# Minibinder mutations against a fungal CENP-V/GFA domain

The binder covered a surface of strands and flanking loops on the target, a CENP-V/GFA domain-containing protein from Dikarya. This surface mixed lysine and arginine side chains with aromatic patches. The starting 65-residue minibinder laid its second helix and C-terminal tail across it, while its first helix and first strand touched the edges. All structures and binding effects described here were predicted, not measured.

Target: MKLTGSCYCRAIEYELNLGSPDDARTSLCHCHNCKKVFGGNYGLTAKVSKDSFHYTKGKPKEHVMDNGSGVNVFREFCDTCGSFILEYGEPVKDKFRYIVWGSLDNPEALPPKGEFFCKERMTWMPEIPNVFHKQEVKE

Starting binder: DPEDDPNSYEFEFRVGGQVVSGYVNARNIDELEELIEALRASGLLTADELFELEHVHDAVARGKR

Structure prediction before any mutation:
Amino acid sequence: MKLTGSCYCRAIEYELNLGSPDDARTSLCHCHNCKKVFGGNYGLTAKVSKDSFHYTKGKPKEHVMDNGSGVNVFREFCDTCGSFILEYGEPVKDKFRYIVWGSLDNPEALPPKGEFFCKERMTWMPEIPNVFHKQEVKE
Amino acid sequence: DPEDDPNSYEFEFRVGGQVVSGYVNARNIDELEELIEALRASGLLTADELFELEHVHDAVARGKR
Repeated sequence: MKLTGSCYCRAIEYELNLGSPDDARTSLCHCHNCKKVFGGNYGLTAKVSKDSFHYTKGKPKEHVMDNGSGVNVFREFCDTCGSFILEYGEPVKDKFRYIVWGSLDNPEALPPKGEFFCKERMTWMPEIPNVFHKQEVKE
Repeated sequence: DPEDDPNSYEFEFRVGGQVVSGYVNARNIDELEELIEALRASGLLTADELFELEHVHDAVARGKR
């Protein structure tokens, strides 16, 4: 199946080539870093193999930072309109991309399958039904 | 040693009544990926058990805190 997406201004466009919706894992994450990076309640991303993704128009700008974990995280965004497109950490840079779900042209194609860091869910937000839930990772 | 790394995350799952546990970090994440793939191919884990491992993998792979 072929899916498409873009930044808000469409200076950047991309394609996803998946065998089925099951080749993507869409999840919500309530961790502190996701709240900051996404500027909202949670981060919502579709995890895909690197080989399934390619840009078809434009070139993103990249931000790289160690978020306190010892792992550099790469974030690609449109430098014209600011839209966030994808992220990945150094350990998986050749394997996976985490696509910002809202950048998909038809996000209903990849519904959420899991909700992570649920301990950090805002008290006014209900639990997402019928998905996997995890309160936190243990160190 | 993975458990000495301050950015290690523990994982645990059951297979055949056995508890398998360990730690994952940026240094050994490839070993967890191999384990997940082998377990997926085996059919020994439920979808929820695989998501548990994927959750820990994401914590390292994306530097989540």

Each mutant was compared with its parent, the best design up to that point.

## 1. I29M and D48E

The predicted affinity conferred by I29M with D48E trailed that of the parent. Ile29, in the binder's first helix, had rested on target Pro91, and Asp48, in the second, on target Phe132. Both replacements were longer and more flexible, but the mutant could not be placed reliably and neither could be singled out. Both were dropped.

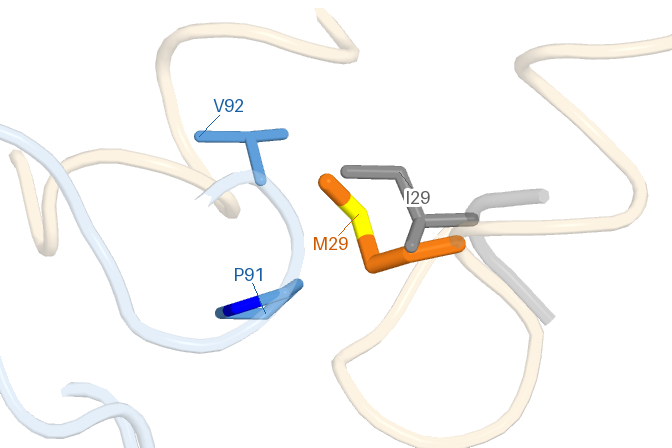
I29M near target Pro91 and Val92, with the old side chain gray, the new one orange and target residues blue. These views use one predicted model apiece and draw its polar contacts as dashes; the text goes by what most predictions agree on, which may be fewer bonds.

## 2. D58W

With D58W, the binder was predicted to hold the target more loosely. Asp58, in its second helix, had formed salt bridges with target Arg25 and Lys47 and a hydrogen bond with target Tyr98. No dependable complex emerged, probably because a bulky, neutral indole could not replace a small carboxylate between two positive charges. Asp58 stayed.

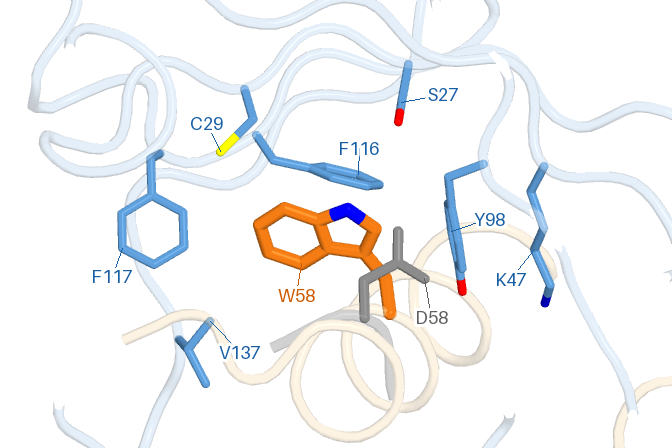
D58W among target residues including Lys47, Tyr98 and Phe116.

## 3. E54R and D58E

Modeling suggested that E54R with D58E loosened binding. Binder Glu54, one helical turn from Asp58, had also paired with target Arg25 and Lys47. Arginine reversed that charge, whereas glutamate at 58 only lengthened the side chain. Repulsion was a plausible cause, but the pose was uncertain and the effects could not be separated. The parent stood.

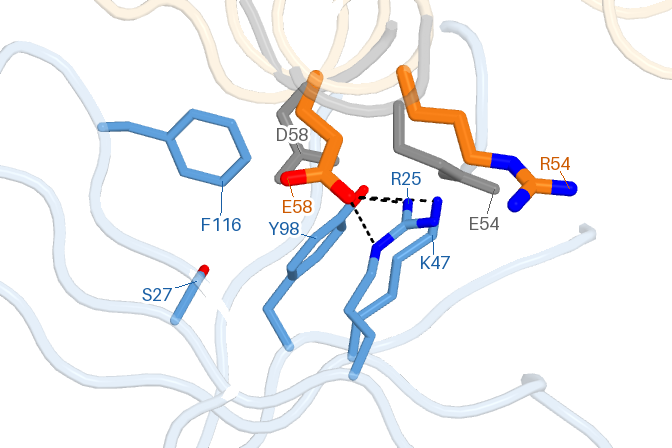
E54R and D58E near target Arg25, Lys47 and Tyr98.

## 4. D48M and E52I

Once D48M and E52I were made, the predicted interaction was undermined. Both binder acids had lain against target Phe132, and Glu52 had also formed a salt bridge with target Lys134. Hydrophobic replacements might have suited the ring, but could not supply that ion pair. The mutant had no clear binding mode and was discarded.

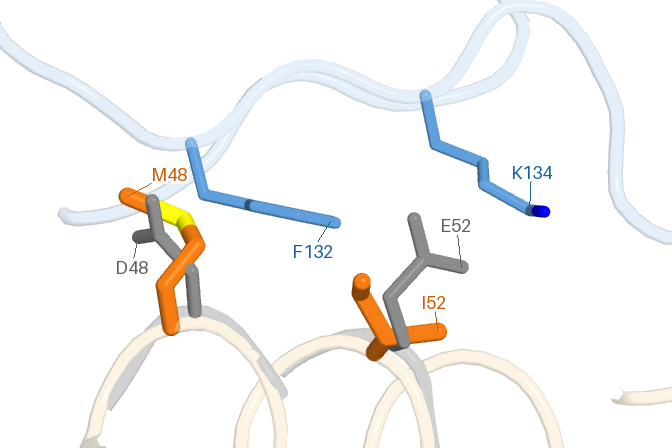
D48M and E52I beside target Phe132 and Lys134.

## 5. E54K

Following E54K, the binder was expected to bind more weakly. Its placement was unreliable, but this mutation isolated the charge reversal at 54. Lysine, like arginine earlier, put a positive charge where glutamate had paired with target Arg25 and Lys47, suggesting that this site needed an acid. Glu54 was retained.

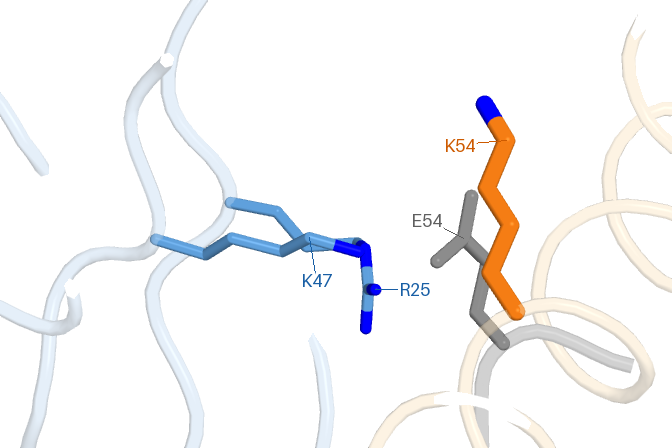
E54K facing target Arg25 and Lys47.

## 6. R62Q

The R62Q mutant was predicted to bind about as well as the parent. Arg62, at the end of the binder's second helix, had formed a salt bridge with target Glu87 and a hydrogen bond with target Thr45. Glutamine hydrogen-bonded to Glu87 instead and still packed on target Tyr98, so the charge seemed dispensable. Binder Arg65 gained a backbone hydrogen bond with target Asn33, while binder Asn7 lost its bond to target Ser69. The parent was unchanged.

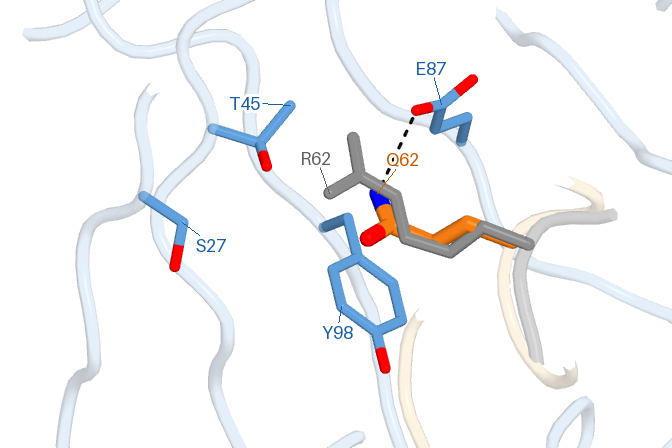
R62Q near target Thr45, Glu87 and Tyr98.

## 7. I29K and D30N

The computed affinity with I29K and D30N fell below the parent's. In the binder's first helix, lysine replaced the hydrophobic contact with target Pro91, and asparagine removed the charge that had paired with target Lys95. Either could have hurt, and no trustworthy pose was available to distinguish them. Neither was kept.

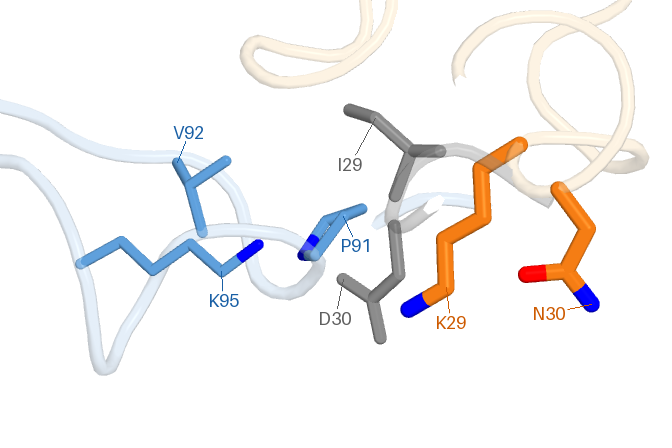
I29K and D30N near target Pro91, Val92 and Lys95.

## 8. I29V

For I29V alone, the prediction was looser binding. Valine was just one carbon smaller than the binder isoleucine that had touched target Pro91, yet the complex became uncertain. Isoleucine's exact shape may have mattered, for that contact or for the binder's own fold. Ile29 remained.

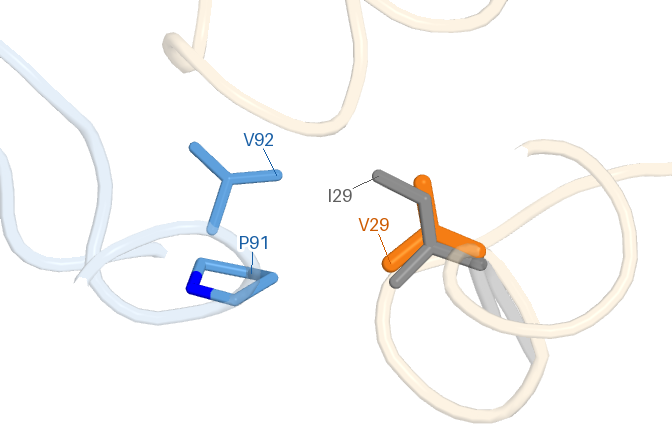
I29V beside target Pro91 and Val92.

## 9. R62Q and R65D

The models indicated that R62Q with R65D weakened binding. Because R62Q alone had been neutral, suspicion fell on R65D. The binder's terminal Arg65 had packed on target Gly68 and Ser69 and hydrogen-bonded to the backbones of target His32 and Gly68. Shortening it and reversing its charge may have unsettled the tail, though no firm pose showed how. The pair was dropped.

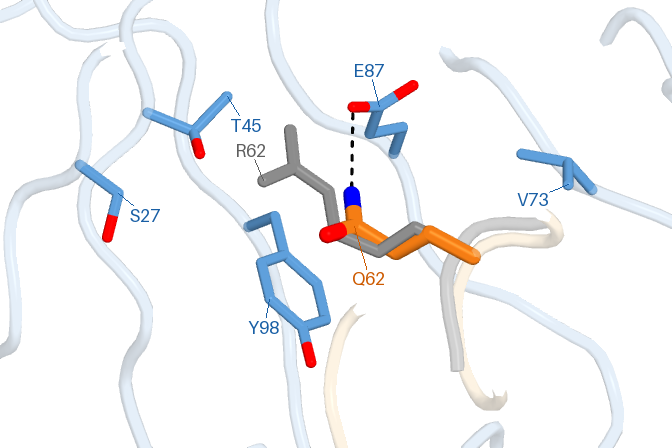
R62Q, one of the two mutations, near target Thr45, Glu87 and Tyr98.

## 10. H57Y

Once H57Y was made, the predicted interaction was strengthened. His57, in the binder's second helix, had hydrogen-bonded to target Lys47 and touched target Phe96. Tyrosine gave up the bond but packed on both Phe96 and target Val92, so the larger ring probably covered this hydrophobic patch better. Binder Val56 also reached target Val137, and binder Asp58 packed on Lys47, although binder Glu54 lost its salt bridge to that lysine. This mutant became the parent.

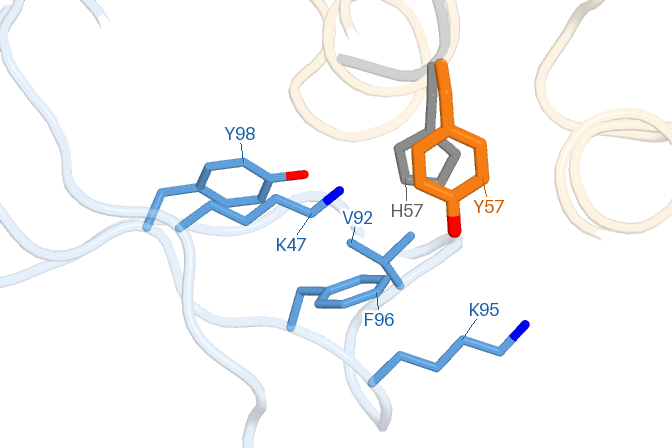
H57Y near target Lys47, Val92 and Phe96.

## 11. F51M and H55A

Following F51M and H55A, stronger binding was predicted. Both sat in the binder's second helix. Met51 kept phenylalanine's contacts with target Arg25 and Phe132 and traded target Lys113 for Phe116. Ala55 still touched target Phe116 and Lys134, but lost histidine's contacts with target Phe117 and Val137. Binder Glu54 regained its salt bridge with target Lys47, while binder Glu52 and Asp58 lost some packing. A flexible side chain beside a small one may have seated the helix better. Both mutations were carried forward, their separate contributions unknown.

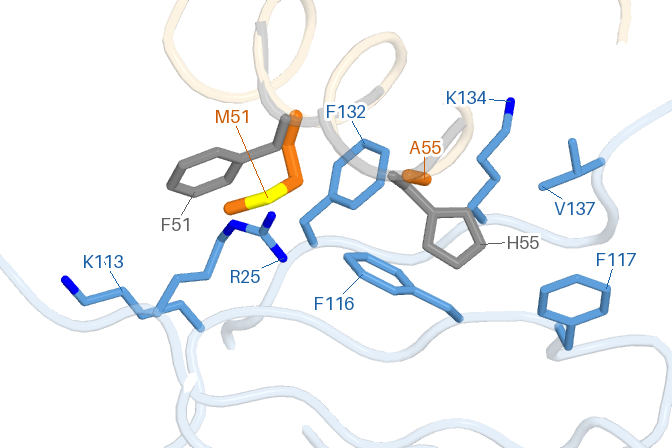
F51M and H55A among target residues including Arg25, Phe116, Phe132 and Lys134.

## 12. E10Q and I29G

The mutant with E10Q and I29G was expected to bind far less avidly than the parent. Glu10, in the binder's first strand, had held target Lys138 through packing and a backbone hydrogen bond, which glutamine could in principle preserve. Glycine removed the side chain at 29 and tends to destabilize helices. It was the likelier cause, given the earlier results there, but no credible complex was obtained. The mutant was set aside.

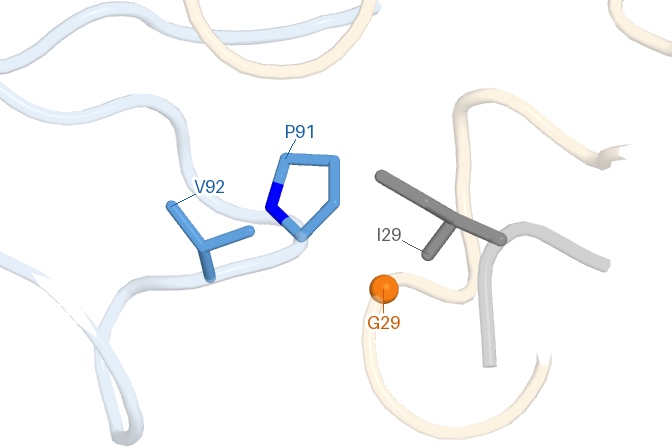
I29G, one of the two mutations, near target Pro91 and Val92.

## 13. E10Q and E33L

The predicted affinity conferred by E10Q with E33L exceeded the parent's. Binder Gln10 kept its hold on target Lys138, and added packing and a hydrogen bond to the backbone of target Glu139, an acid that a neutral amide would not repel. In the binder's first helix, Leu33 gave up glutamate's salt bridge with target Lys95 but packed on both Lys95 and target Phe96. Either change could have supplied the gain, and both were adopted. The result also pointed to I29G as the previous mutant's problem.

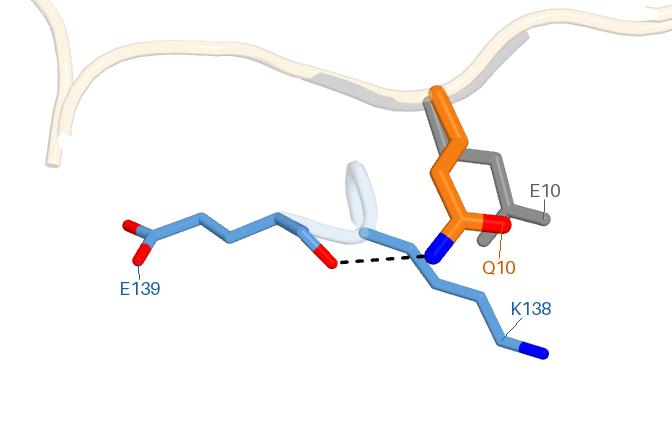
E10Q, one of the two mutations, beside target Lys138 and Glu139.

## 14. Y9R and K64Q

With Y9R and K64Q, the binder was predicted to grip the target more tightly. In its first strand, Arg9 packed on target Val137 and Glu139 as tyrosine had. Its charge may have suited Glu139, though no salt bridge appeared. In the tail, Gln64 kept lysine's contacts with target Cys29, Cys31 and Phe117 but lost target Cys34.

Elsewhere, binder Ala26, Met51 and Ala59 reached target Pro91, Lys113 and Phe117, respectively. Binder Arg62 lost its hydrogen bond to target Thr45, and binder Arg65 lost a salt bridge with Glu139. These shifts did not clearly explain the gain. Both mutations joined the parent.

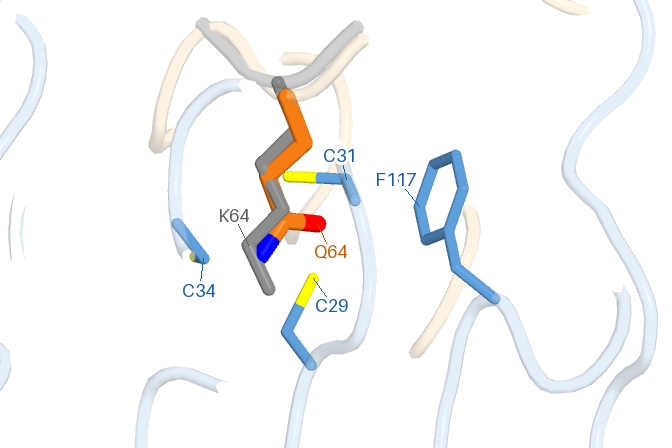
K64Q, one of the two mutations, near target Cys29, Cys31, Cys34 and Phe117.

## 15. L33M

The modeled complex suggested that L33M loosened binding. Methionine kept the binder's contact with target Phe96 but lost that with target Lys95, and binder Ala59 no longer touched target Phe117. Restored hydrogen bonds from binder Asn7 and Arg62 to target Ser69 and Thr45 did not compensate. Branched leucine apparently fitted better and was kept.

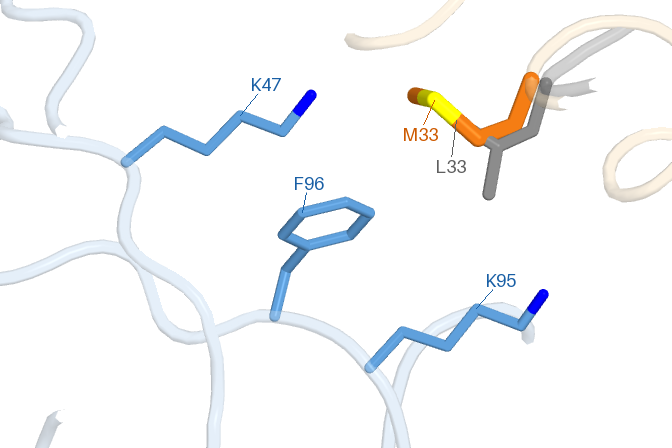
L33M near target Lys95 and Phe96.

## 16. N7S and S8A

Once N7S and S8A were made, the predicted interaction remained about the same. In the binder's N-terminal loop, Ser7 replaced asparagine's packing on target Ser69 with a backbone hydrogen bond and touched target Gly70. Residue 8 only grazed the target in either form. Binder Pro6 gained contacts with Ser69 and Gly70, while binder Ala26 lost target Pro91. These peripheral changes seemed to balance, and the parent stood.

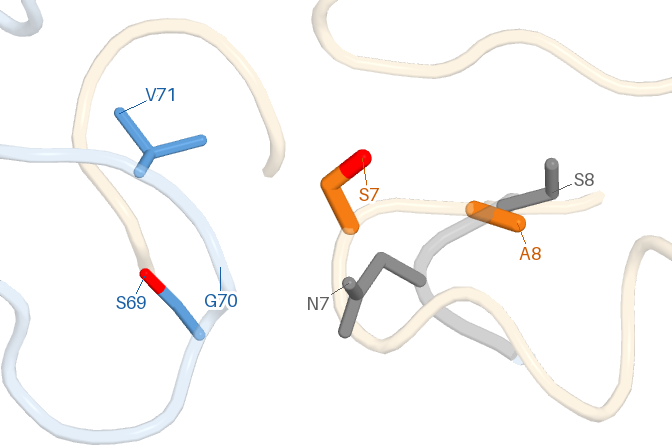
N7S and S8A near target Ser69, Gly70 and Val71.

## Final design

The best design was mutant 14, carrying Y9R, E10Q, E33L, F51M, H55A, H57Y and K64Q. It was predicted to bind far better than the starting binder, with a confidently modeled interface.

Final binder: DPEDDPNSRQFEFRVGGQVVSGYVNARNIDELLELIEALRASGLLTADELMELEAVYDAVARGQR

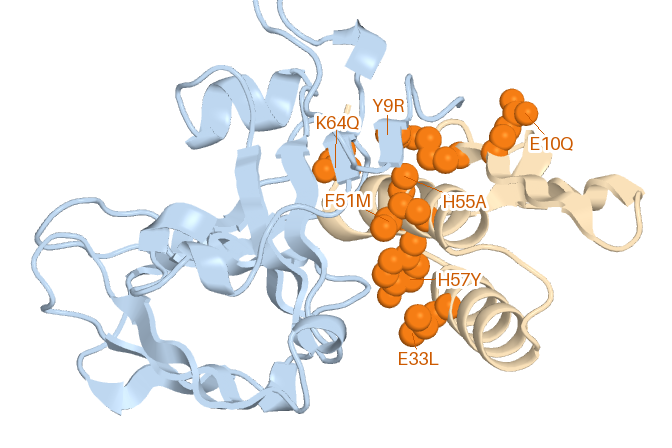
The final complex, with the target pale blue, the binder pale orange and side chains that differ from the start shown as orange spheres.

## What the target wanted

The predictions favored a second helix that presented acids, Glu54 and Asp58, to target Arg25 and Lys47. Beside them, the target's Val92 and Phe96 patch preferred tyrosine to histidine at binder position 57. At 33, leucine suited target Lys95 and Phe96 better than methionine did.

Other preferences emerged only in pairs: flexible Met51 with small Ala55 against target Phe116, neutral Gln10 with Leu33, and Arg9 with Gln64. The best design also kept binder Asp30 and Glu52 paired with target Lys95 and Lys134, and held its tail through backbone hydrogen bonds. Binder positions 7, 8 and 62 tolerated the replacements tried.

The predictions argued against positive charge at binder position 54, a bulky aromatic at 58 and probably an acid at 65. They also favored leaving Ile29 alone: every mutant that replaced it fared worse, although it no longer packed on target Pro91 in the final model.